# Recognizing a loop-rich protein surface with a nanobody

A site built mostly from loops poses a mixed chemical problem: its oily side chains are costly to leave in water, while its polar groups need new hydrogen-bond partners once buried. The target here, a DUF1329 domain-containing protein from Myxococcota, presents such a surface. Every structure and binding verdict below comes from prediction, and none from measurement.

Target sequence: MEKSVHASPANAAHPFAGVRFEDVIHMPKGELDRVMEVGATPARDALAGWEFKGYNPPVFARVLGFQKFIKGFFVDGGGKLAGYNLFVERPRGGPKAPWVPKKGGGAETRHGFYDVETPRGRYADYPNAVLLNYGSGRNAALNPEARIRDFLVQVDPANPDLYLGKAFLDLGVGRVFSNFFVLERLHPAPTR

Starting nanobody: QVQLVESGGGLVQAGDSLTLSCAASGRTFSIVSMGWFRQHPGKEREFVASIFSLGNATYYADSVKGRFTISRDDVKNMVYLQMNSLKPEDTAVYYCAANTKPFGGDPDGANYYWGQGTQVTVSS

In silico complex, binder last:
């Protein structure tokens, strides 16, 4: 039996239309998996040059030991879309407190770098997503962040400010699910 | 504190195999990853291979993929580099390195613990 992802006419609302940051951070795992399956592909120009507030829902956030962070995206000198992470003050201060980057959030405080790629091969689970590949060579060779692989989708096709990530740790021949995280647009990235 | 001691270097002919060893001591429980680097005469150190404490995740520089294998013995606190099909271009001082920082890090590896290095020379 054919399952219609677009059973409605072209004018029908997306299943997650109108969903806000506050809604996503309370979703159970089954609903988050549904978002990953039907979310829109993030647009390159919606990501490049911006920083996003990041939140690990408590039920899934065990590997890193914190809830709040910032992700930023940029286009490098070769035209490749890439990104980074920032630590924030009071990383367990909850979703209603502001995201304040540690040490002002300058370039020297960036860590956990990644290339933004089309999902392929053993990371083709969500062809609608982009893959944040931390293992593409931007991190120091012994940095354990190099093992991170995130799928990222836009939650609502009409809202380029809100994204859902699903993170894995690459163990070589295998991988382990780590957590979900939510991104919402914060401000233009400093410099470049 | 972590101390690293490399051994197993020497002079070999092209096509030979050689195994390097790195013994770790001290606060080895804090090590999250270990690796091998090499330094050719007049050049900066370059990455060769790494292995992470969780899982069997291994990574290799393109120039050594398929020829070199990194492995770990957690009981003995040893890391090994099996080098097969050696080429004159593999001639370098090989250094063992350990990282104890789970997040962030110095891109240049200034926060790694380093061994003294062991010379590998591959003659034609």
């Amino acid at each position: 039996m054919e399952k219609s992802v677009h059973a409605s006419p072209a004018n029908a609302a997306h299943p997650f239309a109108g969903v806000r940051f506050e809604d996503v951070i309370h979703m159970p795992k089954g609903e988050l998996d549904r978002v990953m399956e039907v979310g829109a592909t993030p647009a390159r120009d919606a990501l490049a040059g911006w920083e996003f507030k990041g939140y690990n829902p408590p039920v899934f956030a065990r590997v890193l030991g914190f809830q709040k962070f910032i992700k930023g995206f940029f286009v490098d000198g070769g035209g490749k879309l890439a990104g980074y992470n920032l630590f924030v003050e009071r990383p367990r201060g909850g979703p209603k407190a502001p995201w304040v980057p540690k040490k002002g959030g300058g370039a020297e405080t960036r860590h956990g770098f990644y290339d933004v790629e089309t999902p392929r091969g053993r990371y083709a689970d969500y062809p609608n997503a982009v893959l944040l590949n931390y293992g593409s060579g931007r991190n120091a060779a012994l940095n354990p962040e190099a093992r991170i692989r995130d799928f990222l989708v836009q939650v609502d096709p009409a809202n380029p400010d809100l994204y859902l990530g699903k993170a894995f740790l690459d163990l070589g021949v295998g991988r382990v699910f780590s957590n979900f995280f939510v991104l919402e647009r914060l401000h233009p990235a400093p410099t470049r | 504190q972590v101390q690293l001691v490399e051994s197993g270097g020497g002079l070999v002919q092209a096509g030979d195999s050689l195994t390097l060893s790195c013994a770790a001591s001290g606060r080895t429980f804090s090590i999250v990853s270990m690796g091998w680097f090499r330094q050719h005469p007049g050049k900066e150190r370059e990455f060769v291979a790494s292995i992470f404490s969780l899982g069997n995740a291994t990574y290799y520089a393109d120039s050594v993929k398929g020829r070199f294998t990194i492995s770990r013995d957690d009981v003995k606190n040893m890391v090994y580099l099996q080098m097969n099909s050696l080429k004159p271009e593999d001639t370098a001082v090989y250094y063992c390195a350990a990282n104890t920082k789970p997040f962030g890090g110095d891109p240049d590896g200034a926060n790694y613990y380093w061994g003294q290095g062991t010379q590998v020379t591959v003659s034609s």

Residues are numbered sequentially, without an antibody scheme. All changes are to the nanobody, and each candidate is made from and compared with the baseline, the best design so far.

## Candidate 1

Gly35 to Asp, Leu54 to Phe and Pro107 to Tyr replace residues that graze target Leu142, Leu171 and Ala140, respectively. By the model, the candidate is far less likely to bind, and no reliable pose emerges. Burying a carboxylate beside leucine is a plausible cost, though either new ring could also contribute.

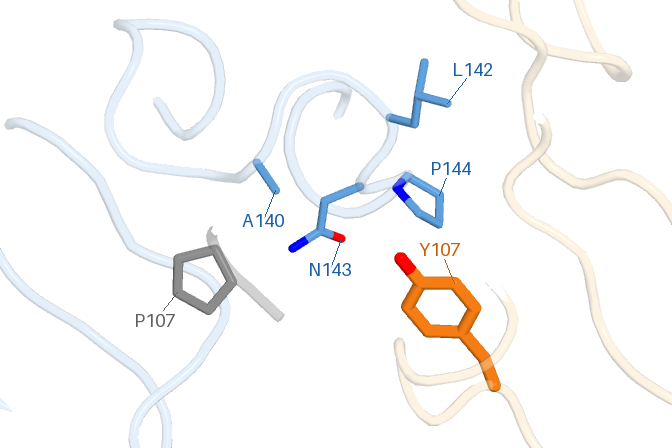
Pro107 to Tyr, overlaid on the baseline pose near target Ala140 and Leu142 to Pro144, with the old side chain gray, the new orange and the target blue. Dashes in these pictures mark polar contacts in a single prediction; the text goes by what most predictions agree on, which may be fewer bonds.

## Candidate 2

Ala97 to Ile and Pro102 to Val alter CDR3 residues in faint contact with target Leu142 and Pro144, respectively. Predicted binding becomes much less likely. The complex is too uncertain to read, but isoleucine may crowd the space around Leu142.

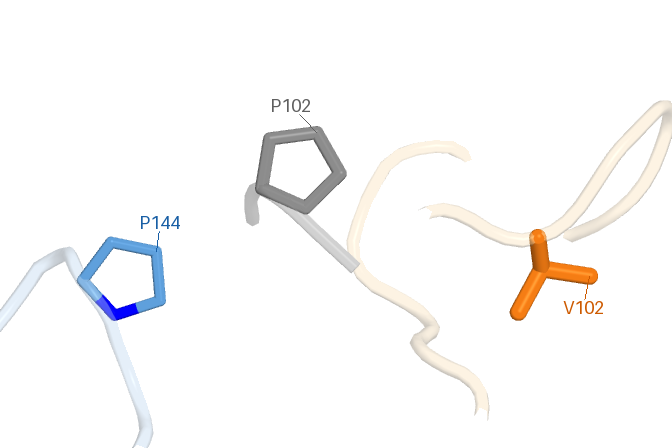
Pro102 to Val, overlaid on the baseline pose beside target Pro144.

## Candidate 3

In CDR2, Leu54 to Ser and Asn56 to Phe replace residues that brush target Leu171. The model rates binding far less likely and finds no dependable pose. Shifting hydrophobic bulk along the loop may disturb its shape.

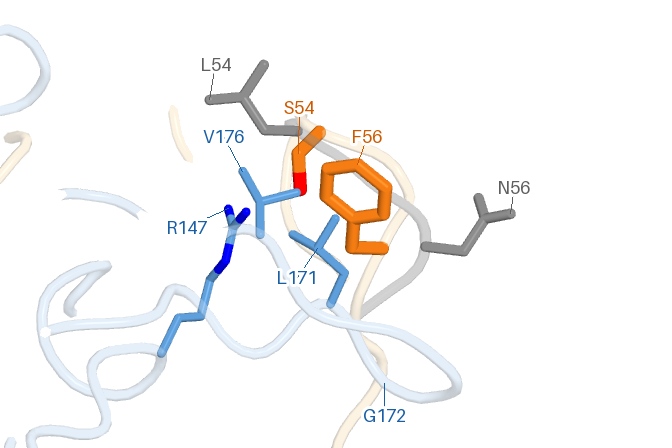
Asn56 to Phe and Leu54 to Ser, overlaid on the baseline pose near target Arg147, Leu171 and Val176.

## Candidate 4

This candidate combines Ser33 to Tyr, Ala57 to Arg and Pro107 to Tyr. Ser33 packs against target Leu142 and hydrogen-bonds to its backbone, Ala57 rests on Leu171, and Pro107 grazes Ala140. The modelled chance of binding falls sharply, with no trustworthy pose. Tyrosine probably cannot put its hydroxyl where serine does, and arginine would add positive charge near target Arg147.

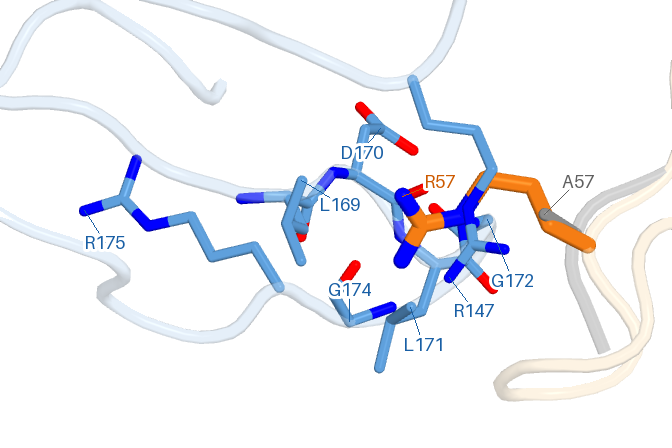
Ala57 to Arg, overlaid on the baseline pose near target Arg147 and Leu169 to Gly172.

## Candidate 5

Gly35 to Phe and Gly55 to Glu, at positions skimming target Leu142 and Leu171, accompany Asn99 to Tyr. Asn99 lies against Leu142 and hydrogen-bonds to its backbone. This combination is much less likely to bind, by the model. No credible complex forms, perhaps because the new rings compete for the space Leu142 needs.

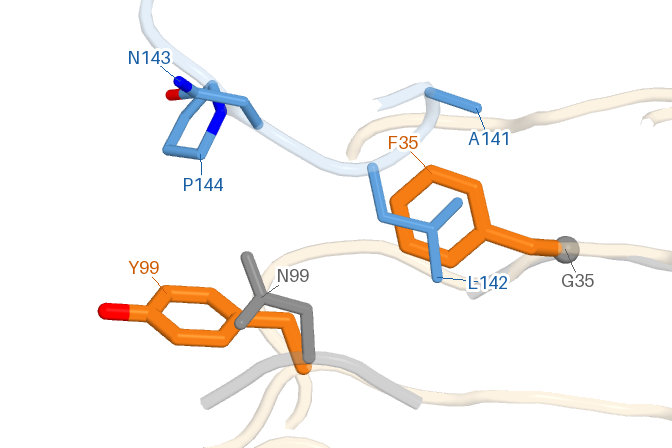
Asn99 to Tyr and Gly35 to Phe, overlaid on the baseline pose near target Ala141 to Pro144.

## Candidate 6

Tyr59 to Leu replaces a ring packed against target Arg147, while Tyr112 to His replaces one that contacts Leu142 and hydrogen-bonds to its backbone. Binding is less likely, according to the model. Leu59 only grazes Ala141 and Arg147, His112 keeps the packing without the hydrogen bond, and binder Phe37 loses its packing against Ala141. The shorter side chains seem to lack tyrosine's reach.

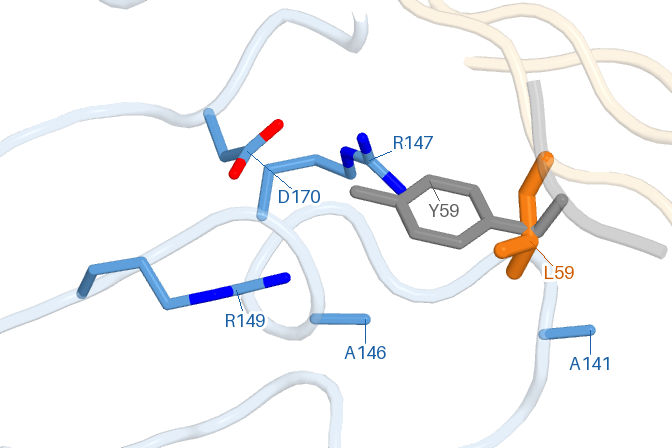
Tyr59 to Leu near target Ala141, Arg147 and Asp170.

## Candidate 7

Gly35 to Met and Leu54 to Phe enlarge residues at the fringes of target Leu142 and Leu171. The model finds binding far less likely and the pose uncertain. Asp, Phe and Met at position 35 all accompany steep losses, suggesting limited room, although none is tested alone.

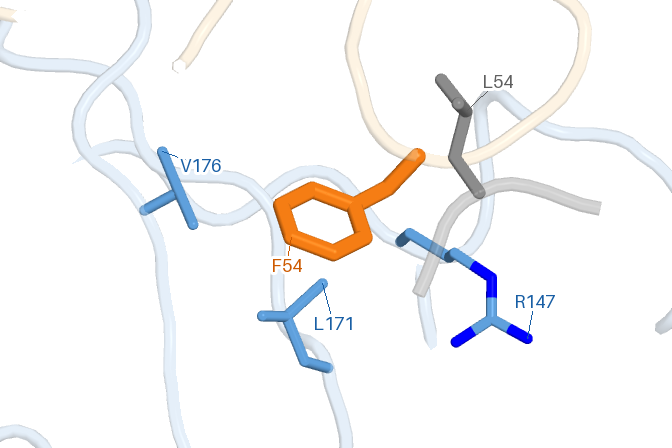
Leu54 to Phe near target Arg147, Leu171 and Val176.

## Candidate 8

Ser33 to Leu and Asn99 to Ile replace polar residues that contact target Leu142 and bond to its backbone. Leu54 to Gln alters a light contact with Leu171. The predicted likelihood of binding drops steeply, leaving no reliable pose. Hydrocarbon may suit the side chain of Leu142, but it cannot hydrogen-bond to the backbone.

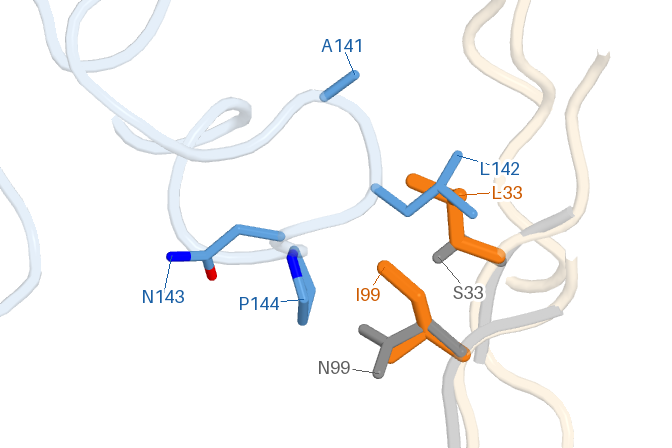
Asn99 to Ile and Ser33 to Leu, overlaid on the baseline pose near target Ala141 to Pro144.

## Candidate 9

Ser33 to Arg changes a backbone partner of target Leu142, and Phe52 to Trp enlarges a ring lying across Leu142, Asn143, Pro144 and Arg147. By the model, binding is much less likely. The pose is unresolved, and both replacements may be too large for this close fit.

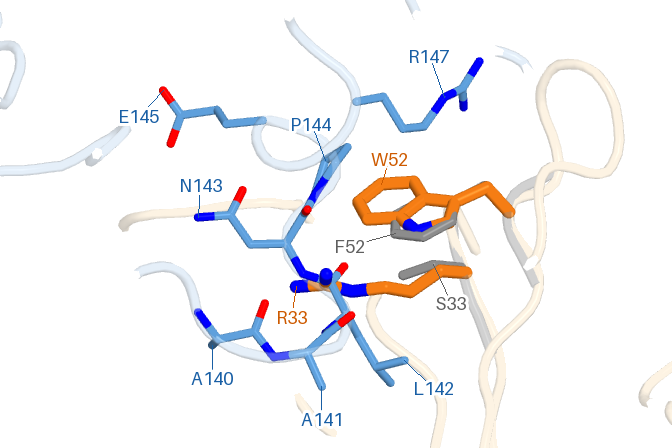
Phe52 to Trp and Ser33 to Arg, overlaid on the baseline pose near target Ala140 to Glu145 and Arg147.

## Candidate 10

The changes are Ser30 to Arg, Gly55 to Phe and Pro102 to Leu. Ser30 has no steady target contact, while Gly55 grazes target Leu171 and Pro102 grazes Pro144. The candidate is more likely to bind, by the model, and becomes the baseline.

Phe55 now packs against Leu171 and Leu102 against Pro144, while Arg30 finds no lasting partner. The backbones of binder Gly105 and Asp106 gain hydrogen bonds to Asn143, and Pro107 meets Phe113, although Phe37 loses its packing against Ala141. Covering exposed hydrophobic surface probably helps, but credit cannot be assigned to one change. The loss in candidate 2 may thus reflect Ile97, or valine's shorter reach.

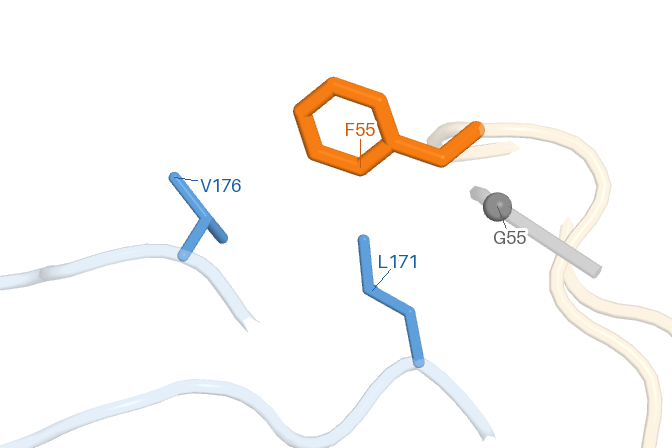
Gly55 to Phe beside target Leu171 and Val176.

## Candidate 11

Leu54 to Ala, Phe55 to Glu and Thr58 to Gly remodel CDR2. Leu54 brushes target Leu169, Phe55 covers Leu171, and the backbone of Thr58 hydrogen-bonds to Arg147. Modelled binding becomes far less likely, with no settled pose. As in candidate 5, glutamate seems a poor match for Leu171, and glycine may loosen the backbone.

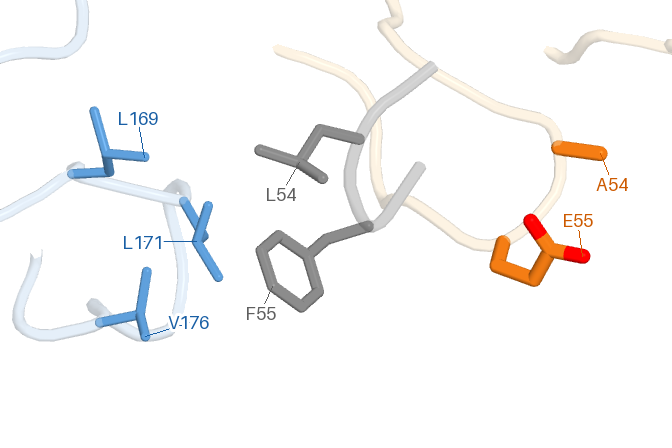
Phe55 to Glu and Leu54 to Ala, overlaid on the baseline pose near target Leu169, Leu171 and Val176.

## Candidate 12

Val32 to Leu lengthens a side chain resting on target Pro144, alongside Asn99 to Gly and Tyr112 to Gly. The latter residues both contact Leu142 and bond to its backbone, and Tyr112 also engages Ala140 and Asn143. The model makes this candidate much less likely to bind. It yields no dependable complex, probably because the glycines strip away packing and hydrogen bonds together.

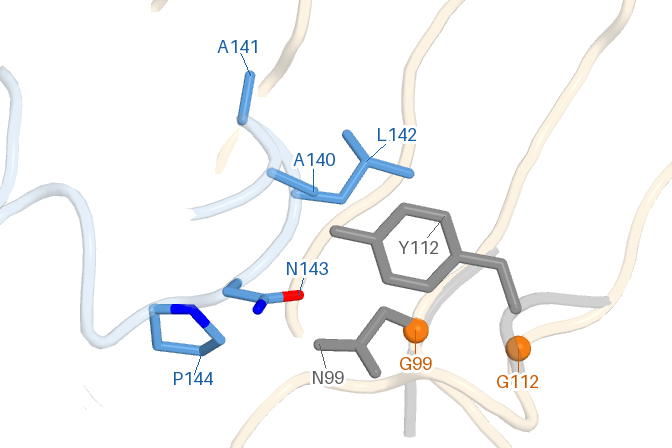
Tyr112 to Gly and Asn99 to Gly, overlaid on the baseline pose near target Ala140 to Pro144.

## Candidate 13

Ser53 to Val in CDR2 and Ala110 to Gly in CDR3 change residues with no steady target contact. Binding is more likely, by the model, and both changes enter the baseline. Neither new residue gains a steady contact. Elsewhere, binder Tyr59 now packs against target Leu171 and Tyr112 bonds to the backbone of Ala140, while Gly105 loses its bond to Asn143. The loops may settle differently, but the contacts do not establish why.

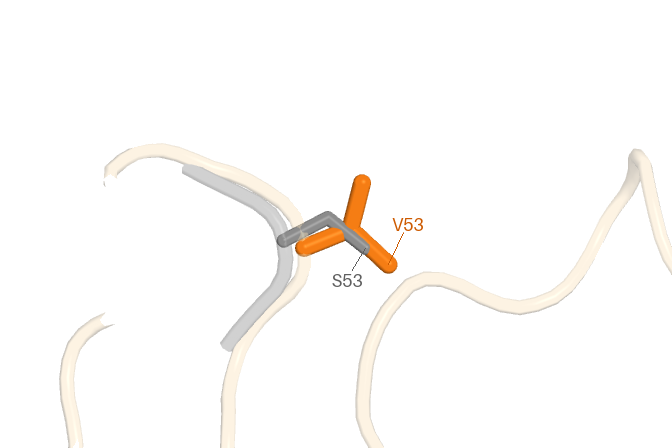
Ser53 to Val, with no target residue close enough to be drawn.

## Candidate 14

Phe103 to Leu replaces a ring lying against target Phe66, Phe87 and Glu145. Pro107 to Lys replaces a residue that contacts Phe113 and pairs backbone to backbone with Ala140. The model finds binding about equally likely, so the baseline stays. Both replacements keep those contacts, although binder Tyr59 loses its packing against Leu171. Leucine and the hydrocarbon stem of lysine appear to supply adequate packing.

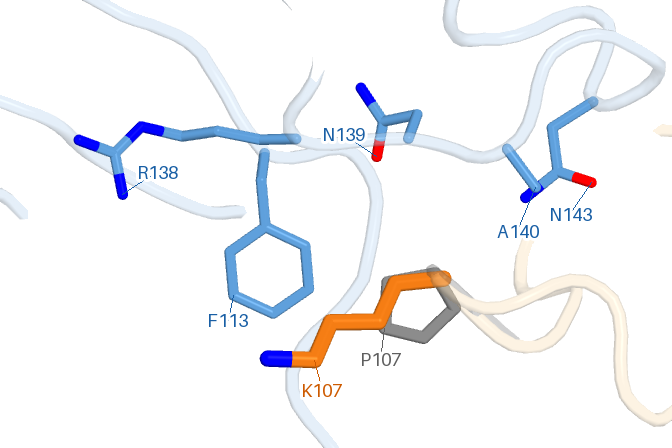
Pro107 to Lys near target Phe113, Arg138, Ala140 and Asn143.

## Candidate 15

Phe52 to Asn replaces the ring spanning target Leu142 to Pro144 and Arg147, and Asn99 to Arg replaces a hydrogen-bond partner of the Leu142 backbone. The predicted chance of binding falls a long way, and no reliable pose remains. Asparagine probably covers too little surface, while arginine may be too long for its position.

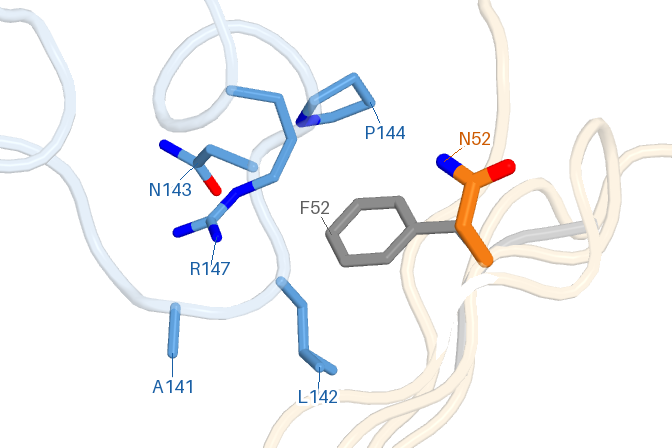
Phe52 to Asn, overlaid on the baseline pose near target Ala141 to Pro144 and Arg147.

## What the target asks of a binder

The best design is candidate 13, carrying Ser30 to Arg, Ser53 to Val, Gly55 to Phe, Pro102 to Leu and Ala110 to Gly. By the model, it is far more likely to bind than the starting nanobody, and its interface is confidently predicted.

Final sequence: QVQLVESGGGLVQAGDSLTLSCAASGRTFRIVSMGWFRQHPGKEREFVASIFVLFNATYYADSVKGRFTISRDDVKNMVYLQMNSLKPEDTAVYYCAANTKLFGGDPDGGNYYWGQGTQVTVSS

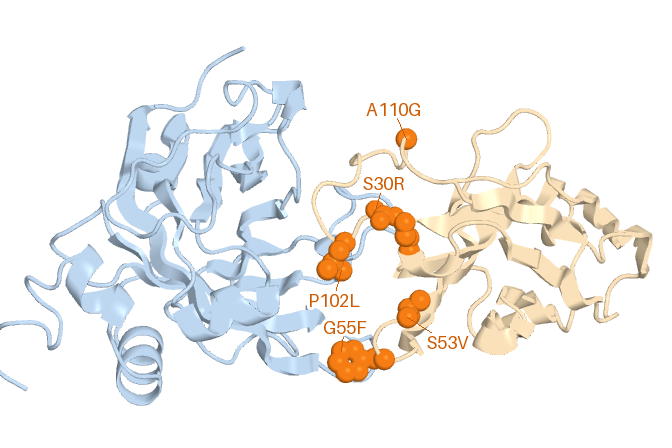
The final complex, with the target pale blue, the binder pale orange and the changed side chains as orange spheres.

The predictions favor a binder that grips target Ala140 to Pro144 with both polar and nonpolar groups. Binder Ser33, Asn99 and Tyr112 hydrogen-bond to the backbone of Leu142, while Phe37 and Phe52 pack against that residue. The CDR3 backbone adds bonds to Ala140, Asn143 and Glu145.

Around this center, the predictions favor hydrophobic cover: binder Phe55 on target Leu171 and Val176, Tyr59 on Arg147 and Leu171, Leu102 on Pro144, and Phe or Leu at 103 against Phe66 and Phe87. Position 107 appears to tolerate Pro or Lys, whereas Tyr occurs only in much poorer candidates.

They disfavor bulk at binder positions 33, 35 and 97, glutamate at 55, and replacement of Phe52, Leu54, Asn99 or Tyr112. Since every candidate combines changes, these preferences remain inferences about individual positions.